Substitutions in a minibinder against an ArsR-type helix-turn-helix protein

The target is an HTH arsR-type domain-containing protein, or one domain of it: MEPLLIYKALSNETRCQILSWLKNPENHFDEKPYLEQDLNFQVGVCVGDIQLKTGLAQSVISSYLLTMKKAGLLDSDRIGKWTYYRRNEKTIREFSEYVQNEL

The starting design is a minibinder of 85 residues: MSRRRRRKAKRLKKLLEKLVEALEENGDKNDEILAEKIAEAKEALESGKVLELSEDALTILLIYAMNQSPELGDIADAAWDVAEE

A model of the two together, with the target as the first chain:
């Protein structure tokens, strides 16, 4: 876990919002298309769905997700033509403990 | 450079040339991050160092292309497979 990368990743309202949405994706995204392809939100949420929800340019959202992944906050998988992002709960728990104990 | 690496570079170069040409013509001109990554890919193509293209640039360009059209999506998927070899 690299705290400086996490501070930089979370210094943006949209990136924080994305992390929050991915905590309970069933409350924010439609799972039906995923189930129709024999997937579910365990793989994460695809870049396109996240982009549509933010309304920002696609390359902006891809850059944000990469920043969050490099910080260890997200994991990703490419399945077919789509890339799915999900929370890395181990990193998030370790960061919470770091804030409590070292800061 | 090994024969495998040289073959990989040649295949990736051909695919990236097609993607960059299409994205320069049809990509969102107001997307500054897209423009930056296109410029990075063009530099790699001109210098012959396509295997040294950053993971960020490759990921952003390929995901963008996959969302543009089925034709660009097929090219992007092939480029991603070559890059992962």
């Amino acid at each position: 876990m690299e705290p400086l990368l996490i501070y930089k990743a979370l210094s943006n309202e949209t990136r924080c919002q994305i992390l929050s949405w991915l905590k309970n994706p069933e409350n924010h995204f439609d799972e039906k298309p995923y189930l129709e392809q024999d997937l579910n939100f365990q793989v994460g949420v695809c870049v396109g769905d996240i982009q549509l929800k933010t309304g920002l340019a696609q390359s902006v959202i891809s850059s944000y997700l990469l920043t969050m992944k490099k910080a260890g906050l997200l994991d990703s998988d490419r399945i077919g033509k789509w890339t799915y992002y999900r929370r890395n709960e181990k990193t998030i728990r370790e960061f919470s403990e770091y804030v409590q104990n070292e800061l | 450079m090994s024969r495998r690496r040289r073959r990989k570079a040649k295949r990736l170069k051909k695919l990236l040339e097609k993607l960059v040409e299409a994205l320069e013509e049809n990509g969102d001109k107001n997307d500054e991050i897209l423009a930056e990554k296109i410029a990075e890919a063009k530099e790699a193509l001109e210098s012959g160092k396509v295997l040294e293209l950053s993971e960020d640039a490759l990921t952003i360009l390929l995901i963008y292309a996959m969302n543009q059209s089925p034709e660009l999506g097929d090219i992007a998927d092939a480029a991603w497979d070559v890059a992962e070899e």

The site on the target has two parts. A helix presents polar Gln58, Ser59 and Ser63, hydrophobic Val60 and Leu66, and basic Lys70. Beside it, two strands and their connecting loop carry Arg78, Lys81, Trp82 and Thr83. The binder meets the helix with its own helices 2 and 3, while acidic side chains on its helix 4 face Arg78 and Lys81.

All structures and binding outcomes here are computed predictions, not experimental measurements. Every substitution is in the binder, and each mutant is built from and compared with the incumbent, the best design so far.

1. Methionine 66 to proline, in helix 3, where the methionine rests against the target's Lys81. Predicted binding is reduced, and the starting design stays. The mutant has no reliable bound arrangement from which to read contacts. Proline removes a long side chain and a backbone hydrogen bond donor, which may unsettle this stretch of helix in its present sequence context.

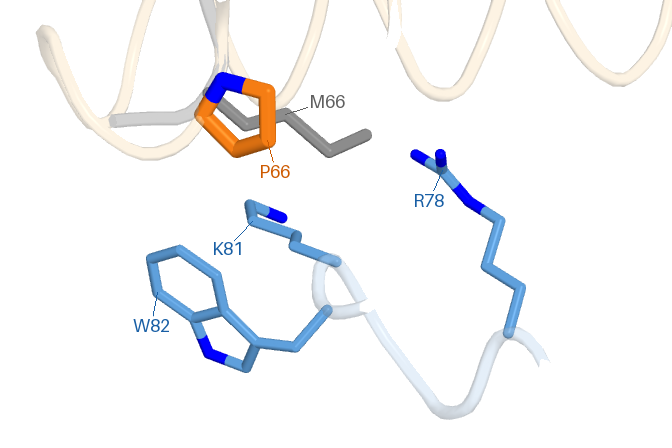
Methionine 66 to proline near target Arg78, Lys81 and Trp82, with the old side chain gray, the new one orange and target residues blue. Only one of the repeated predictions is pictured each time, with dashes for its possible hydrogen bonds; the text counts only contacts that most of the models share.

2. Isoleucine 33 to histidine, with aspartate 81 to glutamate. Ile33, in helix 2, lies against the target's Ser59, Val60 and Ser63, and Asp81, in helix 4, forms a salt bridge with its Arg78. Computed binding goes down sharply, and the binder's placement becomes uncertain. A polar ring may be a poor replacement for a branched hydrocarbon, though this pair alone cannot assign blame.

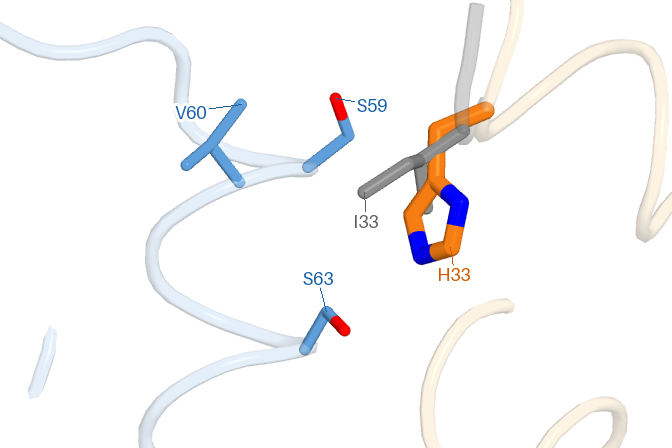
Isoleucine 33 to histidine beside target Ser59, Val60 and Ser63.

3. Proline 70 to aspartate, at a helix 4 position that only grazes the target's Lys81. Predicted binding is essentially unchanged, so the substitution is not kept. The aspartate gains a salt bridge with Lys81, while the binder's Asp56 loses its packing against target Leu66. The two effects may cancel.

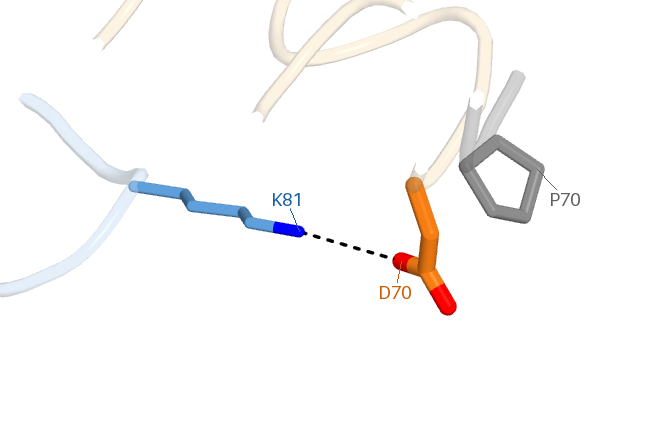
Proline 70 to aspartate next to target Lys81.

4. Leucine 34 to glutamate, in helix 2, where the leucine makes only slight contact with the target's Ser59. This mutant comes out far behind in the prediction, with no dependable model of the complex. So small a contact hardly explains the loss. Leu34 may instead help hold the binder's helices together, a job that a charged side chain does badly.

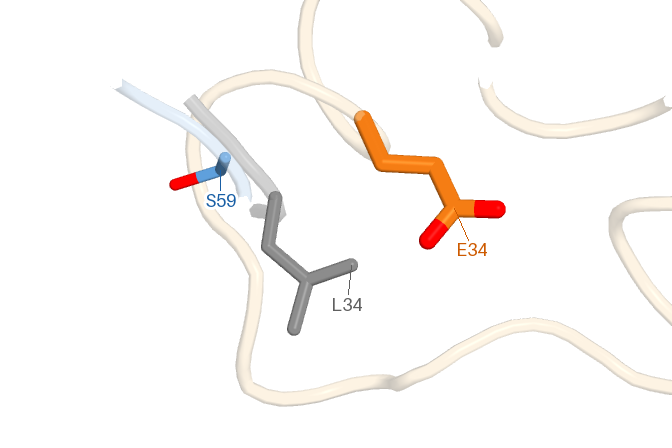
Leucine 34 to glutamate near target Ser59.

5. Leucine 34 to valine, with glutamine 68 to asparagine in helix 3. The old residues just brush the target's Ser59 and Gln58, respectively. The modelled interaction gets much weaker, and no clear binding mode emerges. Both substitutions shorten a side chain while keeping its character, so reach or shape probably matters at one position or both. Valine and asparagine are also poorer helix formers than the residues they replace.

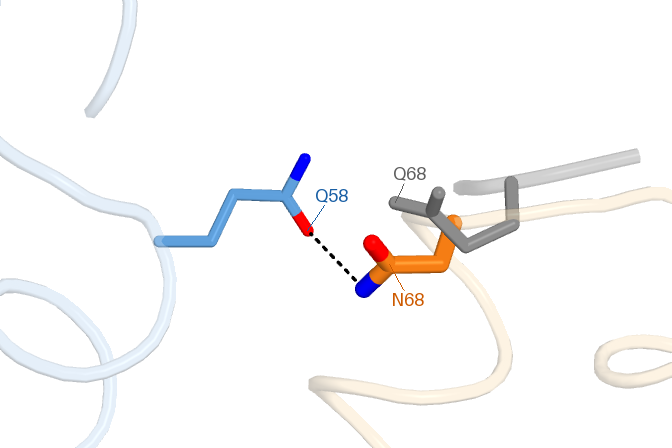
Glutamine 68 to asparagine near target Gln58.

6. Aspartate 77 to glutamate and aspartate 81 to glutamate. Both aspartates sit on helix 4 and pair with the target's Arg78. Computed binding goes down, and the new contacts cannot be read with confidence. Since the charge is preserved, the likely issue is geometry: two longer acids may fit less well around the same arginine.

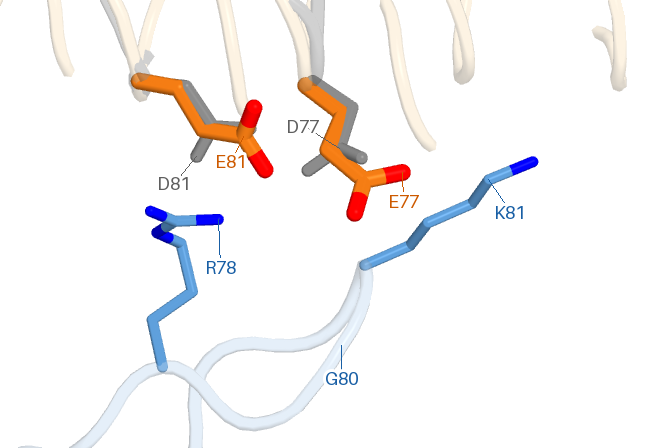
Aspartates 77 and 81 to glutamate, with target Arg78, Gly80 and Lys81.

7. Methionine 66 to alanine, trimming the side chain that leans on the target's Lys81. The mutant finishes about level in the prediction and is not adopted. Alanine keeps only glancing contact with target Lys81 and Trp82, which suggests that the methionine's bulk contributes little. The loss in mutant 1 therefore probably owes more to proline's backbone effects.

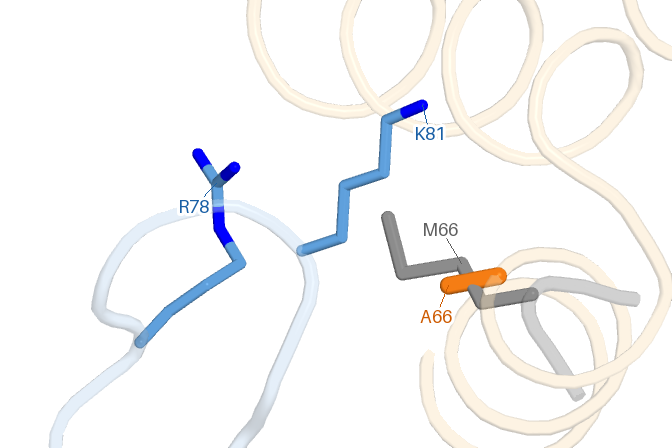
Methionine 66 to alanine beside target Arg78 and Lys81.

8. Isoleucine 33 to serine, replacing the residue that covers the target's Ser59, Val60 and Ser63. Predicted binding is greatly reduced, leaving the docking unresolved. This single substitution shows that position 33 matters in its own right. Even with target serines nearby, a small hydroxyl group apparently cannot stand in for isoleucine's nonpolar surface.

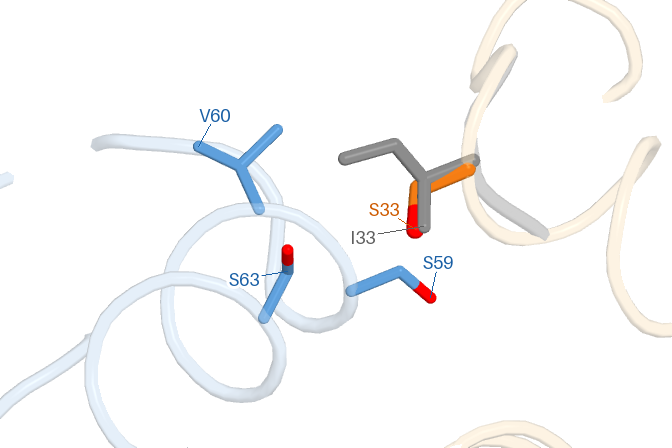
Isoleucine 33 to serine, overlaid on the incumbent's pose, with target Ser59, Val60 and Ser63.

9. Aspartate 31 to asparagine, with isoleucine 63 to leucine. From a loop, Asp31 hydrogen bonds to both the backbone and side chain of target Ser59. Ile63, in helix 3, sits against target Val47 and Thr83 and has a backbone hydrogen bond with Gln58. The modelled interaction becomes far weaker, with no trustworthy placement. A neutral amide may hold Ser59 less well than a carboxylate, or leucine's different branching may fit poorly; the two are not separated here.

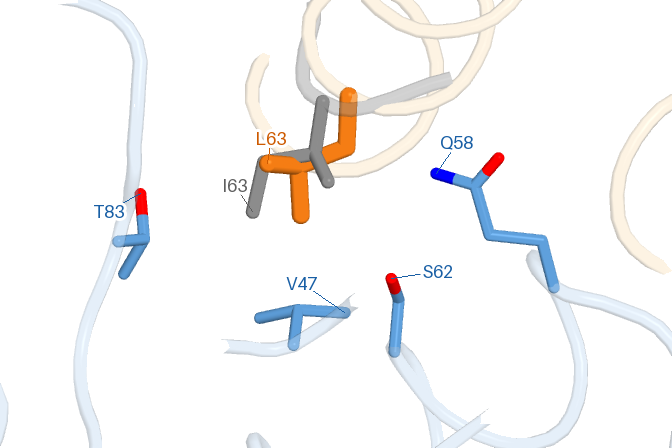
Isoleucine 63 to leucine, overlaid on the incumbent's pose, with target Val47, Gln58, Ser62 and Thr83.

10. Isoleucine 63 to tyrosine, at the same contact with the target's Val47 and Thr83. Computed binding drops steeply, and the complex is too uncertain to interpret. A plausible reading is that a large, rigid ring lacks room where the target's helix and strands meet.

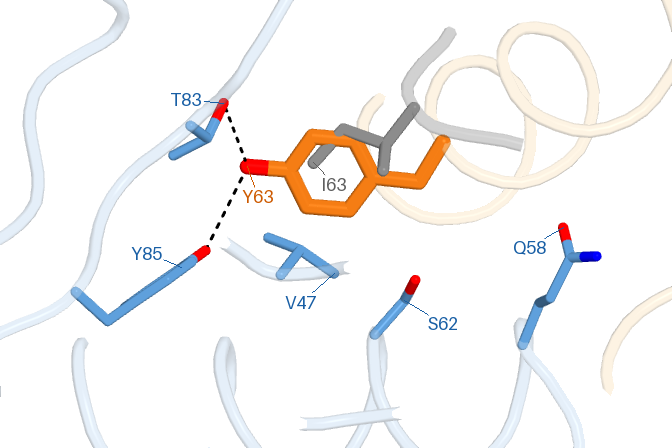
Isoleucine 63 to tyrosine among target Val47, Gln58, Ser62, Thr83 and Tyr85.

11. Aspartate 81 to glutamate alone, lengthening one of the acids paired with the target's Arg78. There is no real change in predicted binding, and the starting design remains the incumbent. The glutamate makes no lasting target contact, so this salt bridge looks dispensable. That points to His33 as the main problem in mutant 2, and to Glu77, alone or in combination, in mutant 6.

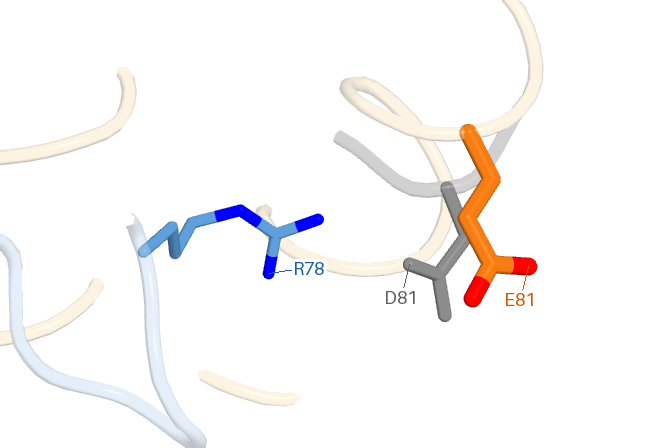
Aspartate 81 to glutamate near target Arg78.

12. Methionine 66 to proline, with glutamine 68 to isoleucine. Met66 lies against the target's Lys81, while Gln68 scarcely reaches its Gln58. Predicted binding is improved, and this mutant becomes the incumbent. Pro66 nestles against target Lys81 and Trp82, Ile68 has no persistent target contact, and the binder's Asp81 and Glu84 lose their salt bridges to Arg78. Because proline alone falls behind, Ile68 makes the difference in this background, perhaps by improving the binder's internal packing. Ile68 is not tested alone, so whether the proline helps remains open.

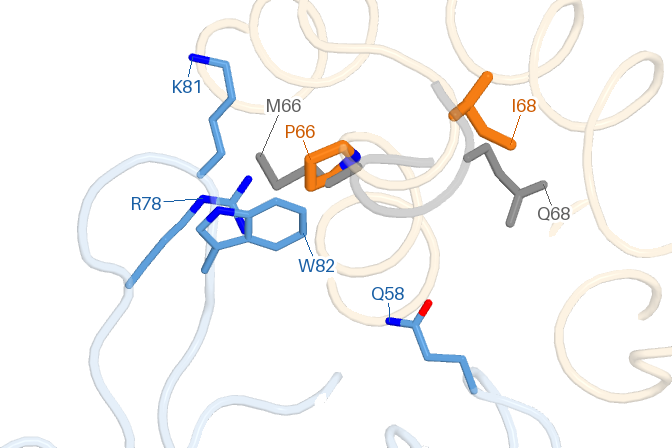
Methionine 66 to proline and glutamine 68 to isoleucine, with target Gln58, Arg78, Lys81 and Trp82.

13. Arginine 6 to lysine, at a helix 1 position that does not engage the target. Computed binding holds about steady, and arginine stays. Lysine makes no regular contact either, and exchanging one positive residue for another away from the interface would be expected to do little.

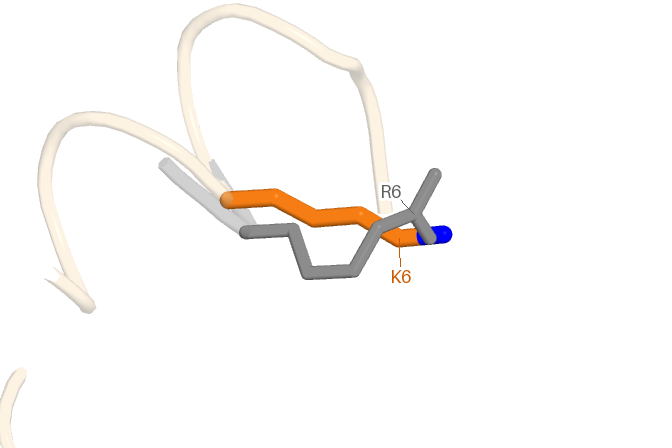
Arginine 6 to lysine, with no target residue near enough to draw.

14. Isoleucine 63 to glutamine, where the incumbent's isoleucine still touches the target's Val47 and Thr83. The modelled interaction gets stronger, and the substitution is carried forward. Gln63 keeps the Thr83 contact and hydrogen bonds to target Ser62 and Tyr85, while the binder's Asp81 and Glu84 regain their salt bridges with Arg78. A slim, flexible amide can probably satisfy hydroxyl groups that isoleucine and leucine cannot bond to, without the bulk of tyrosine.

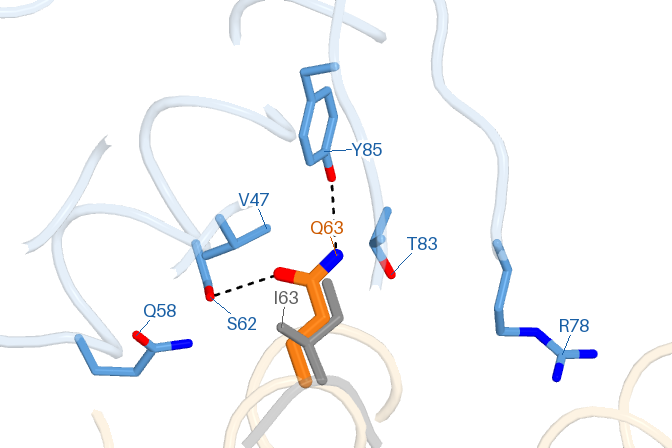
Isoleucine 63 to glutamine among target Val47, Gln58, Ser62, Arg78, Thr83 and Tyr85.

15. Glutamate 55 to phenylalanine, in helix 3, where the glutamate lies along the target's Leu66. The prediction puts this mutant far behind, without a well-defined complex. An aromatic ring beside a leucine sounds favorable, and the contacts do not explain the loss. The ring may crowd the interface, or the negative charge may matter near this basic surface.

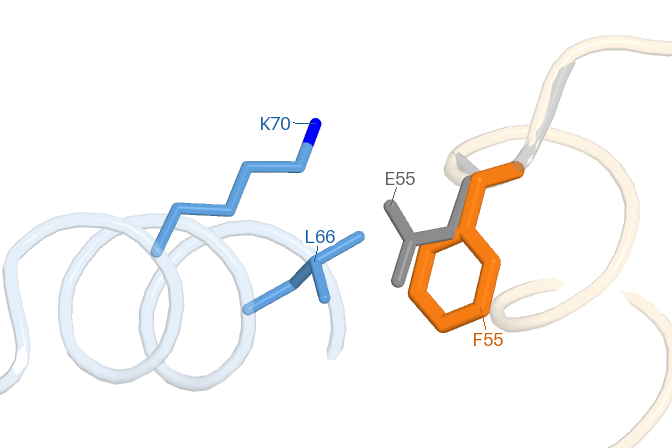
Glutamate 55 to phenylalanine, overlaid on the incumbent's pose, with target Leu66 and Lys70.

16. Glycine 73 to arginine and aspartate 74 to asparagine, both in helix 4. Gly73 has marginal contact with the target's Lys81, and Asp74 forms a salt bridge with it. Predicted binding is heavily reduced. Arg73 presses against target Lys81 and Trp82 and hydrogen bonds to the Lys81 backbone, but also brings its positive charge close to Arg78. Asn74 has no stable target partner. Elsewhere, the binder's Pro66 loses its packing with Lys81, and Gln63 gains contact with target Val47. Repulsion and the missing salt bridge probably outweigh the added contacts, although neither substitution is isolated.

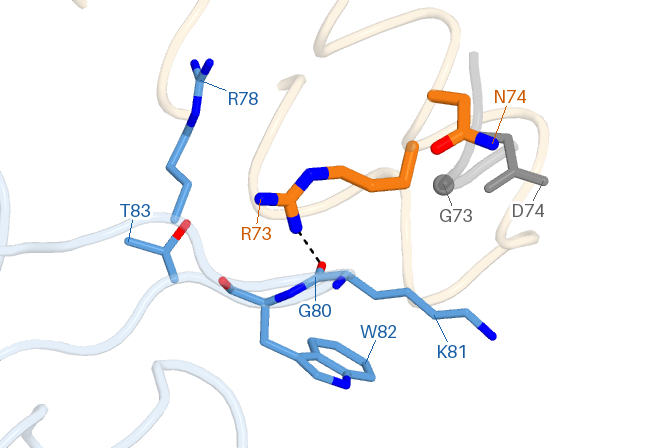
Glycine 73 to arginine and aspartate 74 to asparagine, with target Arg78, Gly80, Lys81, Trp82 and Thr83.

17. Isoleucine 33 to alanine, with glutamine 63 to aspartate. Ile33 now rests on the target's Ser59 and Val60, and Gln63 bonds to its Ser62 and Tyr85 while touching Thr83. Computed binding goes far down, and no convincing arrangement is found. Either change could be responsible: alanine gives up nonpolar surface, and aspartate is shorter than glutamine and puts a charge in a probably sheltered spot.

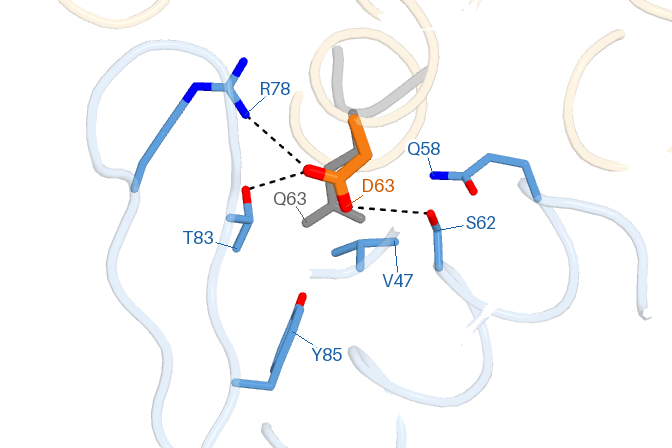
Glutamine 63 to aspartate among target Val47, Gln58, Ser62, Arg78, Thr83 and Tyr85.

18. Leucine 34 to isoleucine, with threonine 59 to phenylalanine. Leu34 skims the target's Ser59, and the binder's Thr59, in helix 3, meets target Leu66. The result is a much weaker modelled interaction of uncertain geometry. Phenylalanine may be too large for the space between the helices. However, every mutant that replaces Leu34 falls far behind, so isoleucine could also be at fault.

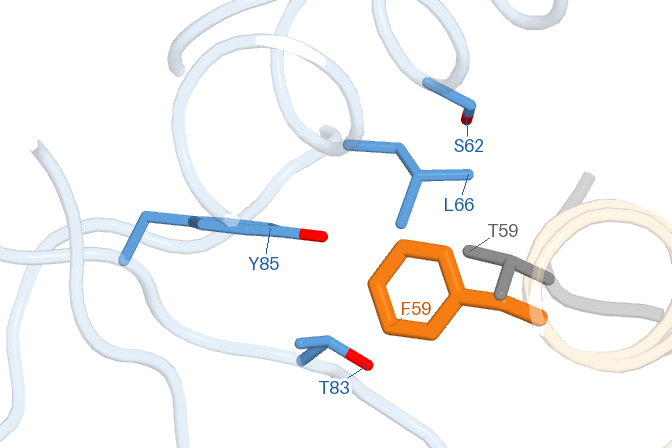
Threonine 59 to phenylalanine near target Ser62, Leu66, Thr83 and Tyr85.

19. Alanine 35 to glutamine, at a helix 2 position with no consistent target contact. The mutant comes out ahead in the prediction and takes over as incumbent. Glutamine does not settle against the target either, so the contacts leave this gain unexplained. An indirect effect on helix 2 is possible.

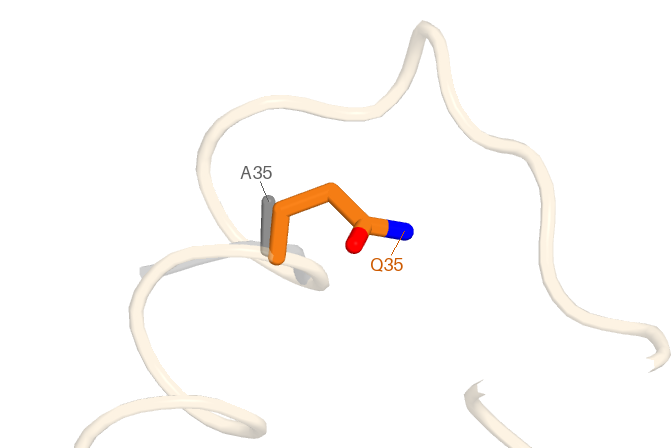
Alanine 35 to glutamine, with no target residue close enough to show.

The best design overall is mutant 19, whose predicted binding is greatly improved over the start, with a confidently modelled interface. It carries alanine 35 to glutamine, isoleucine 63 to glutamine, methionine 66 to proline and glutamine 68 to isoleucine.

Its sequence is: MSRRRRRKAKRLKKLLEKLVEALEENGDKNDEILQEKIAEAKEALESGKVLELSEDALTILLQYAPNISPELGDIADAAWDVAEE

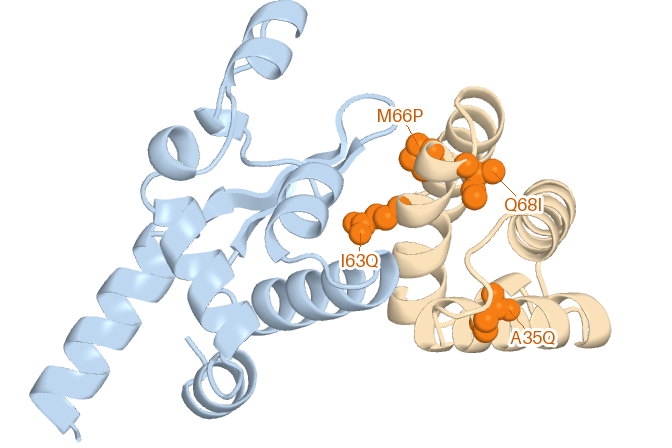
The whole final complex, with the target pale blue, the binder pale orange and side chains that differ from the start as orange spheres.

So what does this target want? Along its helix, the predictions favor a branched hydrophobic residue at binder position 33, with isoleucine covering target Ser59 and Val60, and leucine retained next door at 34. The binder's Asp31 hydrogen bonds to Ser59, and its Glu55, Asp56 and Thr59 gather around target Leu66, with Asp56 also pairing with Lys70. Binder Ile60 meets target Ser59 and Ser63, and Tyr64 meets Gln58, though positions 56, 60 and 64 are never varied. At binder position 63, glutamine is the favored residue of those tried, reaching the hydroxyls of target Ser62 and Tyr85.

At the strands and loop, the predictions favor an acidic face on helix 4: Asp74 for target Lys81, and Asp77, Asp81 and Glu84 for Arg78, with the binder's Trp80 lying against that arginine. The salt bridges from positions 81 and 84 appear the more expendable. Binder Pro66 fits against target Lys81 and Trp82 but is favored only in the company of Ile68, which, like Gln35, helps without a steady target contact.

The predictions argue against a small polar residue at binder position 33, a charge at 34, and aromatic rings at 55 or 63. With less certainty, because the evidence comes from paired substitutions, they also disfavor histidine or alanine at 33, a ring at 59, a longer acid at 77, and making helix 4 more positive where it faces the target's Arg78 and Lys81.